# Designing a minibinder against the ribonuclease P protein

The surface this binder covers on the ribonuclease P protein component from Bacteroidota spans a short helix, the loop after it and the neighboring face of a sheet. Hydrophobic side chains sit near the middle, with lysines and arginines around the rim. The binder, a helical protein of 80 residues, meets it mainly with its first and third helices.

Target sequence: MSEFRFRRGERLKSHQEISRLFGRGSQSIGKYPLRLVWREMSKRRSLYPVQFALSVPKKRFKRAVVRNRLRRRIREAWRLHKHELYARLPDDAPQLAWMVIYVGREEHDYDRIARSMRKLITQFSESYQAGSTSFK

Starting binder: NEEKEEQEMFKRILEIMEPYAIELGEAKTPEELLEEYERVKEEIKNLDIDEELREEVLEMAEILVDQLKELIEEEEEEQQ

All structures and outcomes here are computed predictions, untested by experiment. Each trial makes one or more replacements in the parent, the best binder so far.

## E70A

True or false: E70A costs the binder some of its hold on the target? False; predicted binding is retained, and the parent stays. Glu70, on the binder's third helix, only grazes target Arg71, and alanine makes no lasting contact. There seems to be little here to lose.

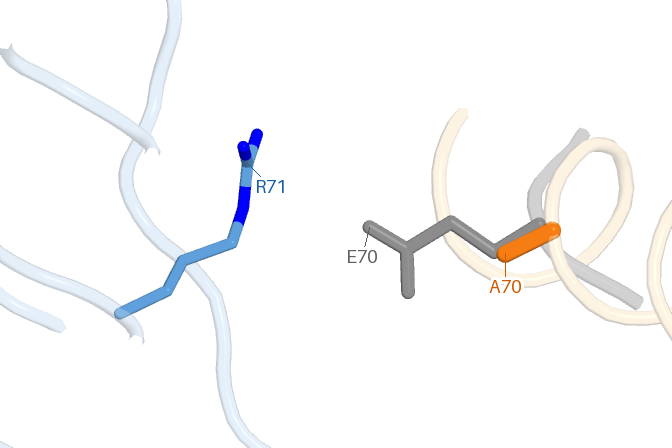
E70A near target Arg71, with the old side chain gray, the new one orange and target residues blue. Dashes in these pictures mark polar contacts in a single prediction; the discussion ignores those that don't recur across predictions.

## F10E

Which is predicted to bind more tightly, the F10E variant or the parent? The variant, which becomes the new parent. On the binder's first helix, Phe10 lies against target Ser26, Gln27, Ser28 and Val37, while glutamate touches only Ser28.

That smaller footprint does not explain the gain, though a negative charge may suit so basic a target. Contacts also change elsewhere: binder Ile72 and Glu75 engage target His15 as Lys28 and Pro30 let go of it.

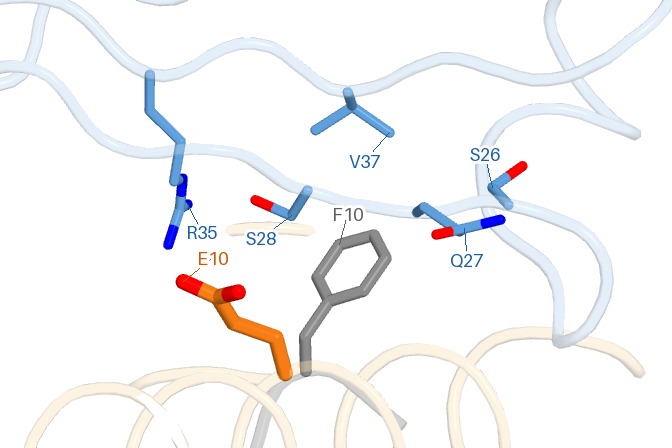
F10E beside target Ser26, Gln27, Ser28, Arg35 and Val37.

## E10S

Does E10S weaken binding? Yes, sharply in the prediction, so Glu10 stays. Serine hydrogen-bonds to target Ser28 and touches Arg35, but the whole binder shifts, and its Leu14 and Glu18 lose contact with target Gly23. A new hydrogen bond is no guarantee of a better interface.

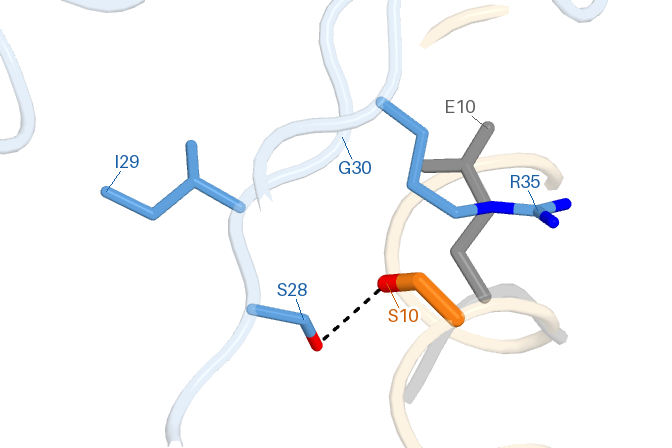
E10S near target Ser28, Ile29, Gly30 and Arg35, with the old binder laid onto the new pose.

## M60F

Is predicted binding worse or better with M60F? Neither, and the parent is kept. Met60, on the binder's third helix, rests on target Phe22. Phenylalanine keeps that contact and also reaches target Arg35 and Val37. Either hydrophobic side chain appears adequate.

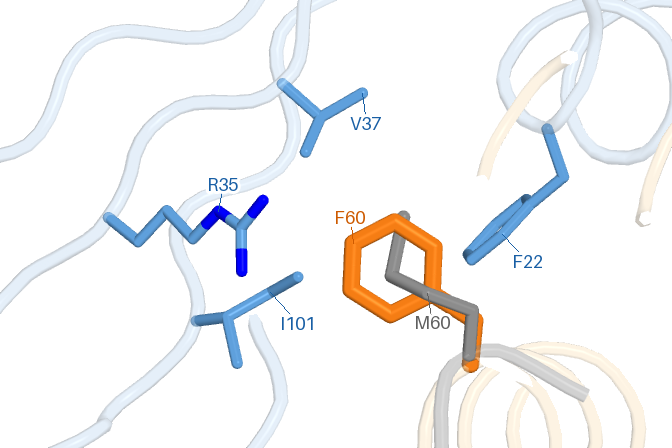
M60F among target Phe22, Arg35, Val37 and Ile101.

## E10R, A21L and L71Y

Suppose we swap in E10R, A21L and L71Y: is that an upgrade? No, a large predicted downgrade, and the parent stands. Arg10 hydrogen-bonds to target Ser26 but brings positive charge to a basic surface. Leu21 retains target Phe22 while losing alanine's hold on Ser19, and Tyr71 retains target Lys13 while losing His15. Any of the three could be responsible.

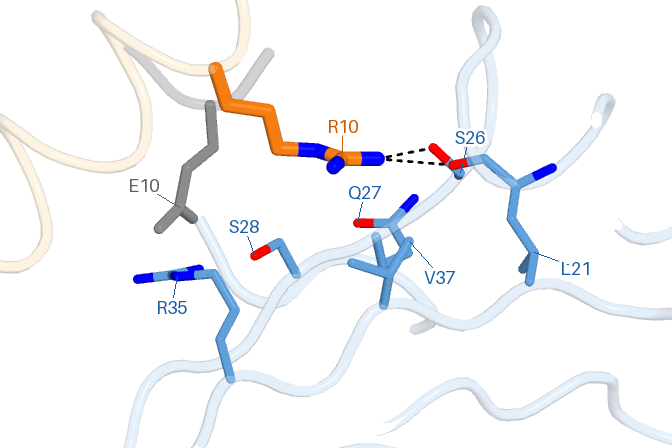
E10R near target Ser26, Gln27, Ser28 and Arg35.

## L14F, E59F and Q67L

Could L14F, E59F and Q67L weaken the interaction? Unlikely; they are predicted to strengthen it, and all three carry forward. On the first helix, Phe14 keeps leucine's contacts with target Phe22, Gly23 and Ser26 and adds Val37. On the third, Glu59 hardly reaches the target, whereas Phe59 lies against its Pro57, Ile101 and Val103. Leu67 gives up glutamine's hydrogen bond to the target's Leu54 backbone, keeps Met99 and adds Ile18 and Phe22.

Together they plausibly bury more of the hydrophobic center, though their separate shares are unknown.

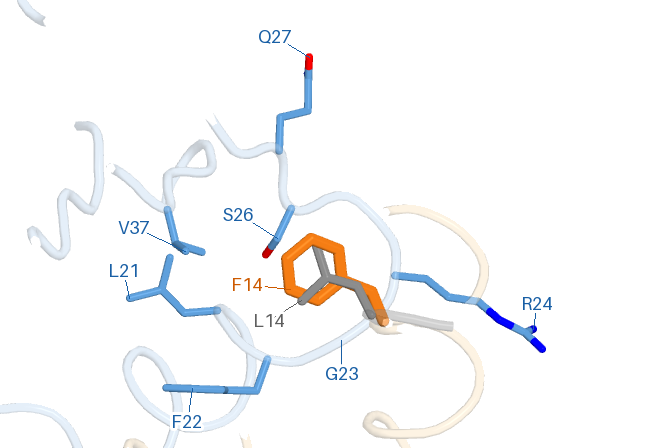
L14F near target Phe22, Gly23, Ser26 and Val37.

## F14A, L68F and L71Q

True or false: F14A, L68F and L71Q give up some binding? True, according to the model, so none is kept. Of the target residues that Phe14 covers, alanine reaches only Gly23. Phe68 adds target Ser19 to leucine's His15 and Ile18, and Gln71 still touches target Lys13 and His15. Reduced hydrophobic cover may contribute, but no replacement is isolated.

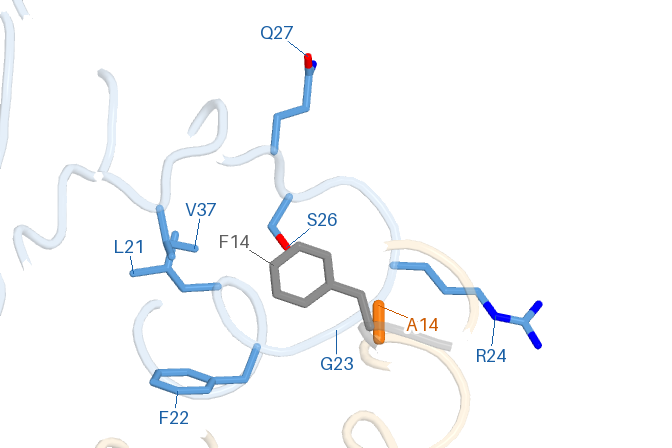
F14A near target Phe22, Gly23, Ser26 and Val37.

## E10V, E18Y and L71Q

Which should bind more tightly, the variant with E10V, E18Y and L71Q, or the parent? The model favors the parent, which stays. Valine cannot make the hydrogen bond that Glu10 now has with target Ser28. On the same helix, Tyr18 loses glutamate's salt bridge and backbone hydrogen bond to target Arg24. Gln71 keeps target Lys13 but drops His15. The cost may be shared among these losses.

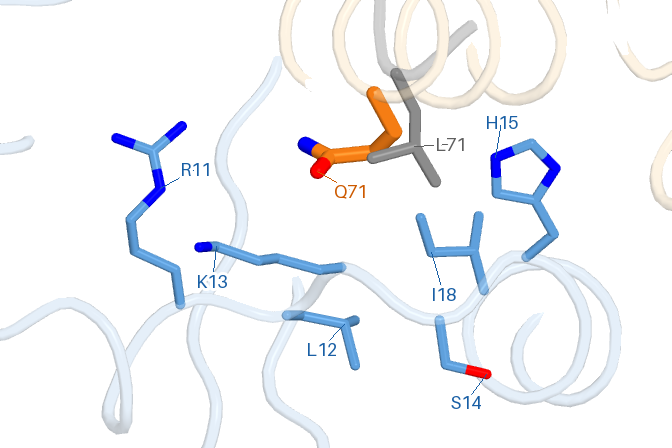
L71Q near target Lys13, His15 and Ile18.

## D66E

Does D66E weaken binding? No, predicted binding looks unaffected, and the parent remains. Asp66, on the binder's third helix, scarcely reaches target Lys58. The longer glutamate lies against it and hydrogen-bonds to its backbone, perhaps gaining little because water competes for such bonds at the rim.

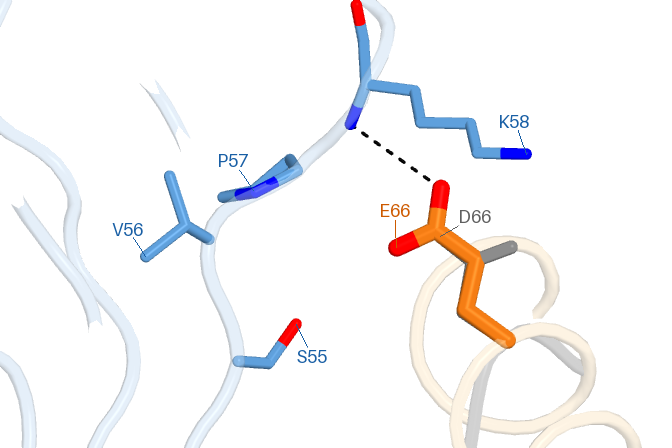
D66E beside target Pro57 and Lys58.

## E6M, E10M and V65H

Is binding worse or better with E6M, E10M and V65H? Better, as modelled, and this becomes the parent. Glu6 has no stable target contact, but Met6 rests on target Arg35. Met10 gives up the hydrogen bond to target Ser28 and lies against both Ser28 and Arg35. Position 65 stays clear of the target.

Flexible methionines may suit the nonpolar stem of arginine, leaving its charged tip free for a new salt bridge with binder Glu3. Binder Glu3 and Gln7 also gain hydrogen bonds to the target backbone. The credit belongs to the set.

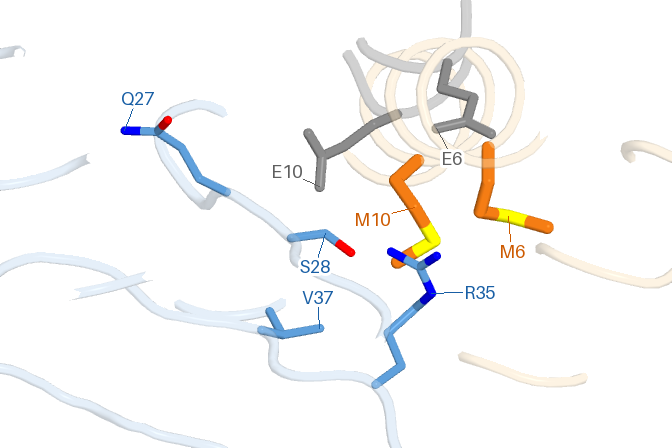
E10M and E6M near target Ser28 and Arg35.

## A27T, D66E and E77A

Would swapping in A27T, D66E and E77A be an upgrade? No, a predicted downgrade, so the parent holds. In a binder loop, Thr27 loses alanine's faint contact with target His15. Glu66 again engages target Lys58, and position 77 touches the target in neither form. These local changes explain little, although binder Ala21 also loses its hold on target Ser19.

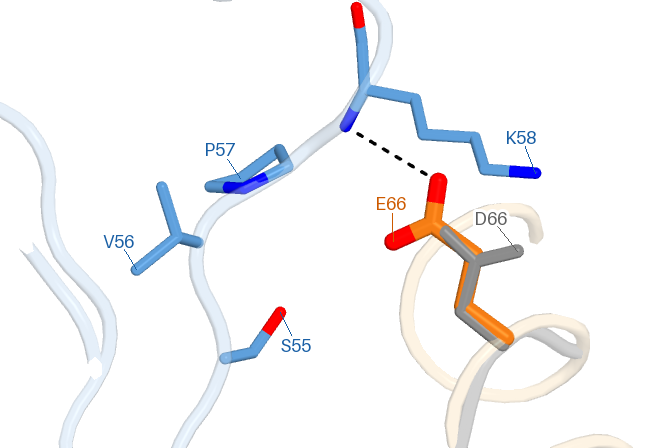
D66E near target Ser55, Val56, Pro57 and Lys58.

## M17L, L47K and D66E

Could M17L, L47K and D66E weaken the interaction? Unlikely; it is expected to stay similar, and the parent is unchanged. Leu17, on the first helix, preserves methionine's hydrophobic contact with target Phe22. Loop position 47 stays off the interface, and Glu66 leans on target Lys58.

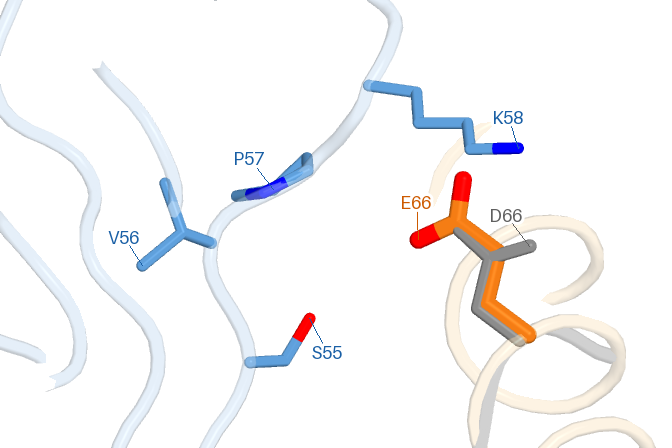
D66E next to target Pro57 and Lys58.

## F14Q, E18G and D66E

True or false: F14Q, E18G and D66E cost some binding? False; the prediction is about level, and the parent stays. Gln14 loses target Phe22 and Val37 but hydrogen-bonds to the Ser26 backbone. Gly18 gives up target Arg24, which forms a salt bridge with binder Glu15 instead. Glu66 touches target Lys58. The new polar contacts may compensate, so neither Phe14 nor Glu18 appears indispensable.

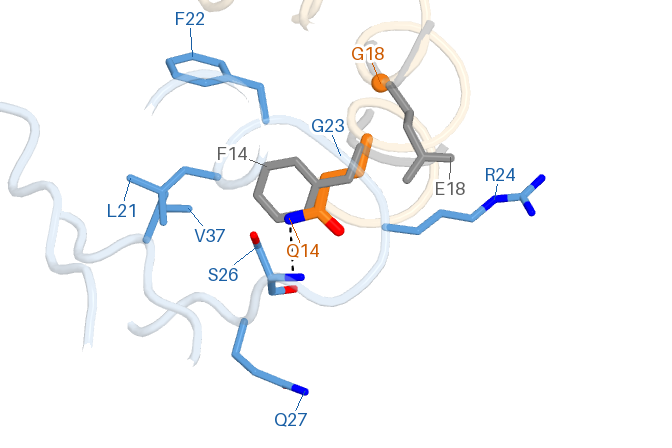
F14Q and E18G near target Phe22, Gly23, Arg24 and Ser26.

## Q7H, L64R and E74R

Which has the tighter predicted binding, the variant with Q7H, L64R and E74R, or the parent? The parent, which is retained. His7 loses glutamine's hydrogen bond to the target's Ser28 backbone. On the third helix, Arg64 hydrogen-bonds to target Ser19 but leaves Ile18 and puts a charge beside Phe22. Arg74 turns a salt bridge with target Arg11 into a meeting of like charges. Each is a plausible liability.

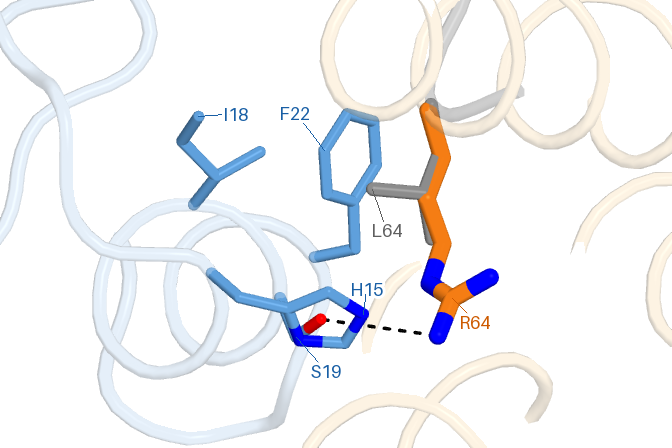
L64R among target His15, Ile18, Ser19 and Phe22.

## M10Q, L64Y and I72K

Do M10Q, L64Y and I72K weaken binding? Yes, greatly in the model, and all are dropped. Gln10 hydrogen-bonds to the target's Ser28 backbone but leaves Arg35, as do binder Glu3 and Met6. Tyr64 adds target Ser19 to leucine's contacts, while Lys72 loses isoleucine's contact with target His15. The binder may be loosening at both ends of the site.

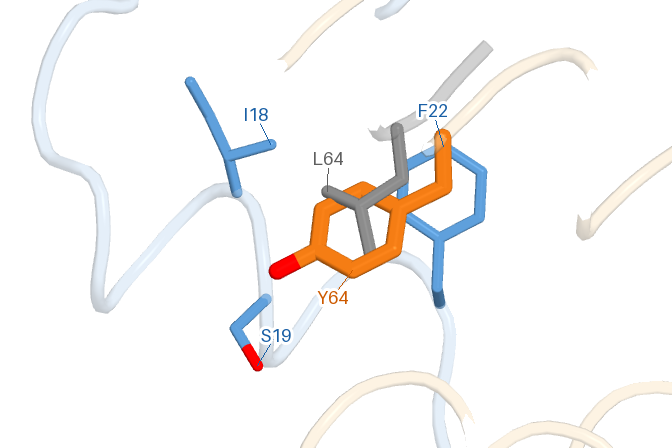
L64Y beside target Ile18, Ser19 and Phe22.

## E15D, E18R and M60G

Is predicted binding worse or better with E15D, E18R and M60G? Worse, so the parent stays. Asp15 turns a simple contact with target Arg24 into a salt bridge, but Arg18 loses glutamate's bonds to that arginine and brings a like charge. Gly60 all but abandons target Phe22 and loses Ile101. Glycine probably leaves a hydrophobic gap and may destabilize the helix, though it is not tested alone.

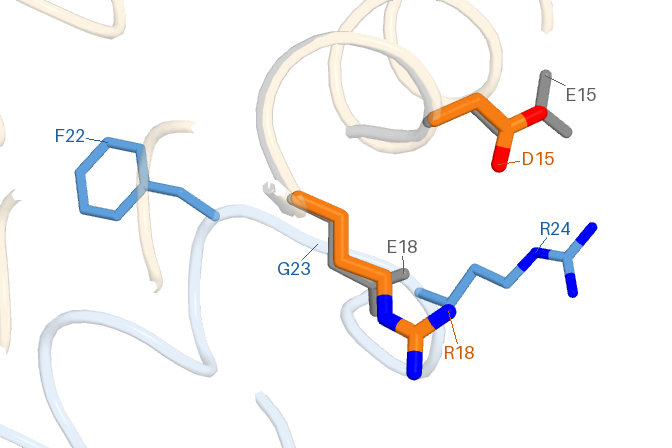
E18R and E15D near target Phe22, Gly23 and Arg24.

## M10Q, E62Q and L64W

Suppose we introduce M10Q, E62Q and L64W: an upgrade? No, the model sees a downgrade, and the parent is kept. Gln10 again loses target Arg35, and Gln62 loses glutamate's hydrogen bond to the target's Lys59 backbone. Trp64 keeps target Phe22 and hydrogen-bonds to Ser19 but leaves Ile18. Its bulk may fit less well than leucine, although the effects cannot be separated.

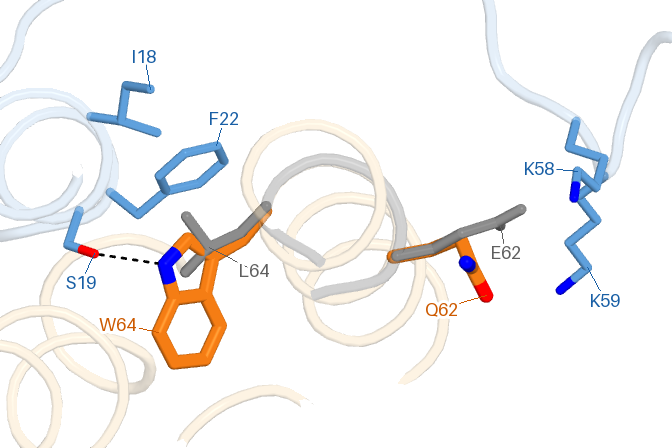
L64W and E62Q with target Ile18, Ser19, Phe22, Lys58 and Lys59.

## D66E

Could D66E alone weaken this parent's interaction? Unlikely; the prediction stays similar, and Asp66 remains. Glutamate again turns a glancing touch on target Lys58 into a fuller contact, with no apparent benefit.

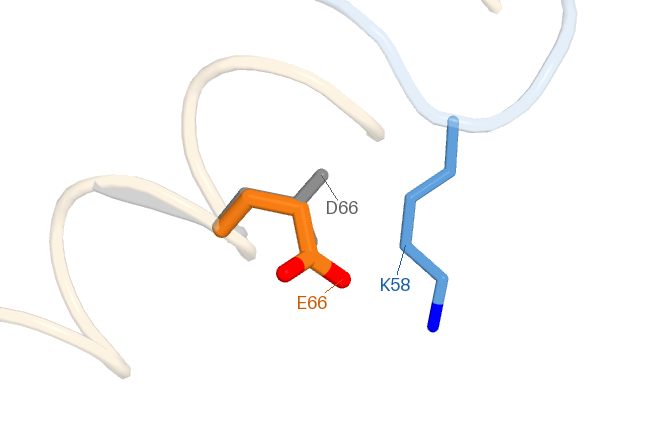
D66E beside target Lys58.

## The resulting design

The best design comes from the E6M, E10M and V65H trial. Relative to the start it carries E6M, F10M, L14F, E59F, V65H and Q67L. Its predicted binding is far better, and its interface is modelled with confidence.

Final binder: NEEKEMQEMMKRIFEIMEPYAIELGEAKTPEELLEEYERVKEEIKNLDIDEELREEVLFMAEILHDLLKELIEEEEEEQQ

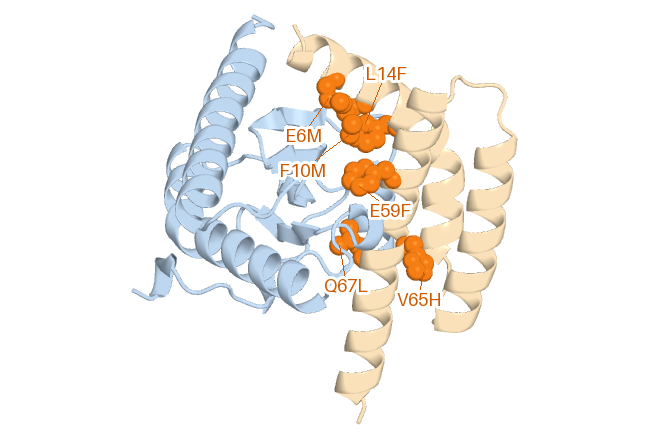
The whole final complex, with the target pale blue, the binder pale orange and side chains that differ from the start as orange spheres.

## What this target wants

The predictions favor a hydrophobic center over target Ile18, Phe22, Pro57, Met99 and Ile101, supplied by binder Phe14, Met17, Phe59, Met60, Ile63, Leu64 and Leu67. There is some latitude: phenylalanine serves at 60 and leucine at 17, and glutamine at 14 is tolerated in one combination. Binder Leu68, Leu71 and Ile72 extend the nonpolar cover to target His15.

At the sheet, the favored arrangement has methionines at binder positions 6 and 10 against target Arg35, with Glu3 and Gln7 bonding to the target backbone. Around the rim, binder Glu3, Glu18, Glu74 and Glu78 pair with target Arg35, Arg24, Arg11 and Arg8, respectively. Lengthening Asp66 or removing Glu70 makes little predicted difference.

The predictions argue most directly against serine at binder position 10. More tentatively, since the evidence comes from combined replacements, they disfavor arginine at 10, 18 or 74, glycine at 60, charged or bulky residues at 64, and more polar side chains at 71 and 72.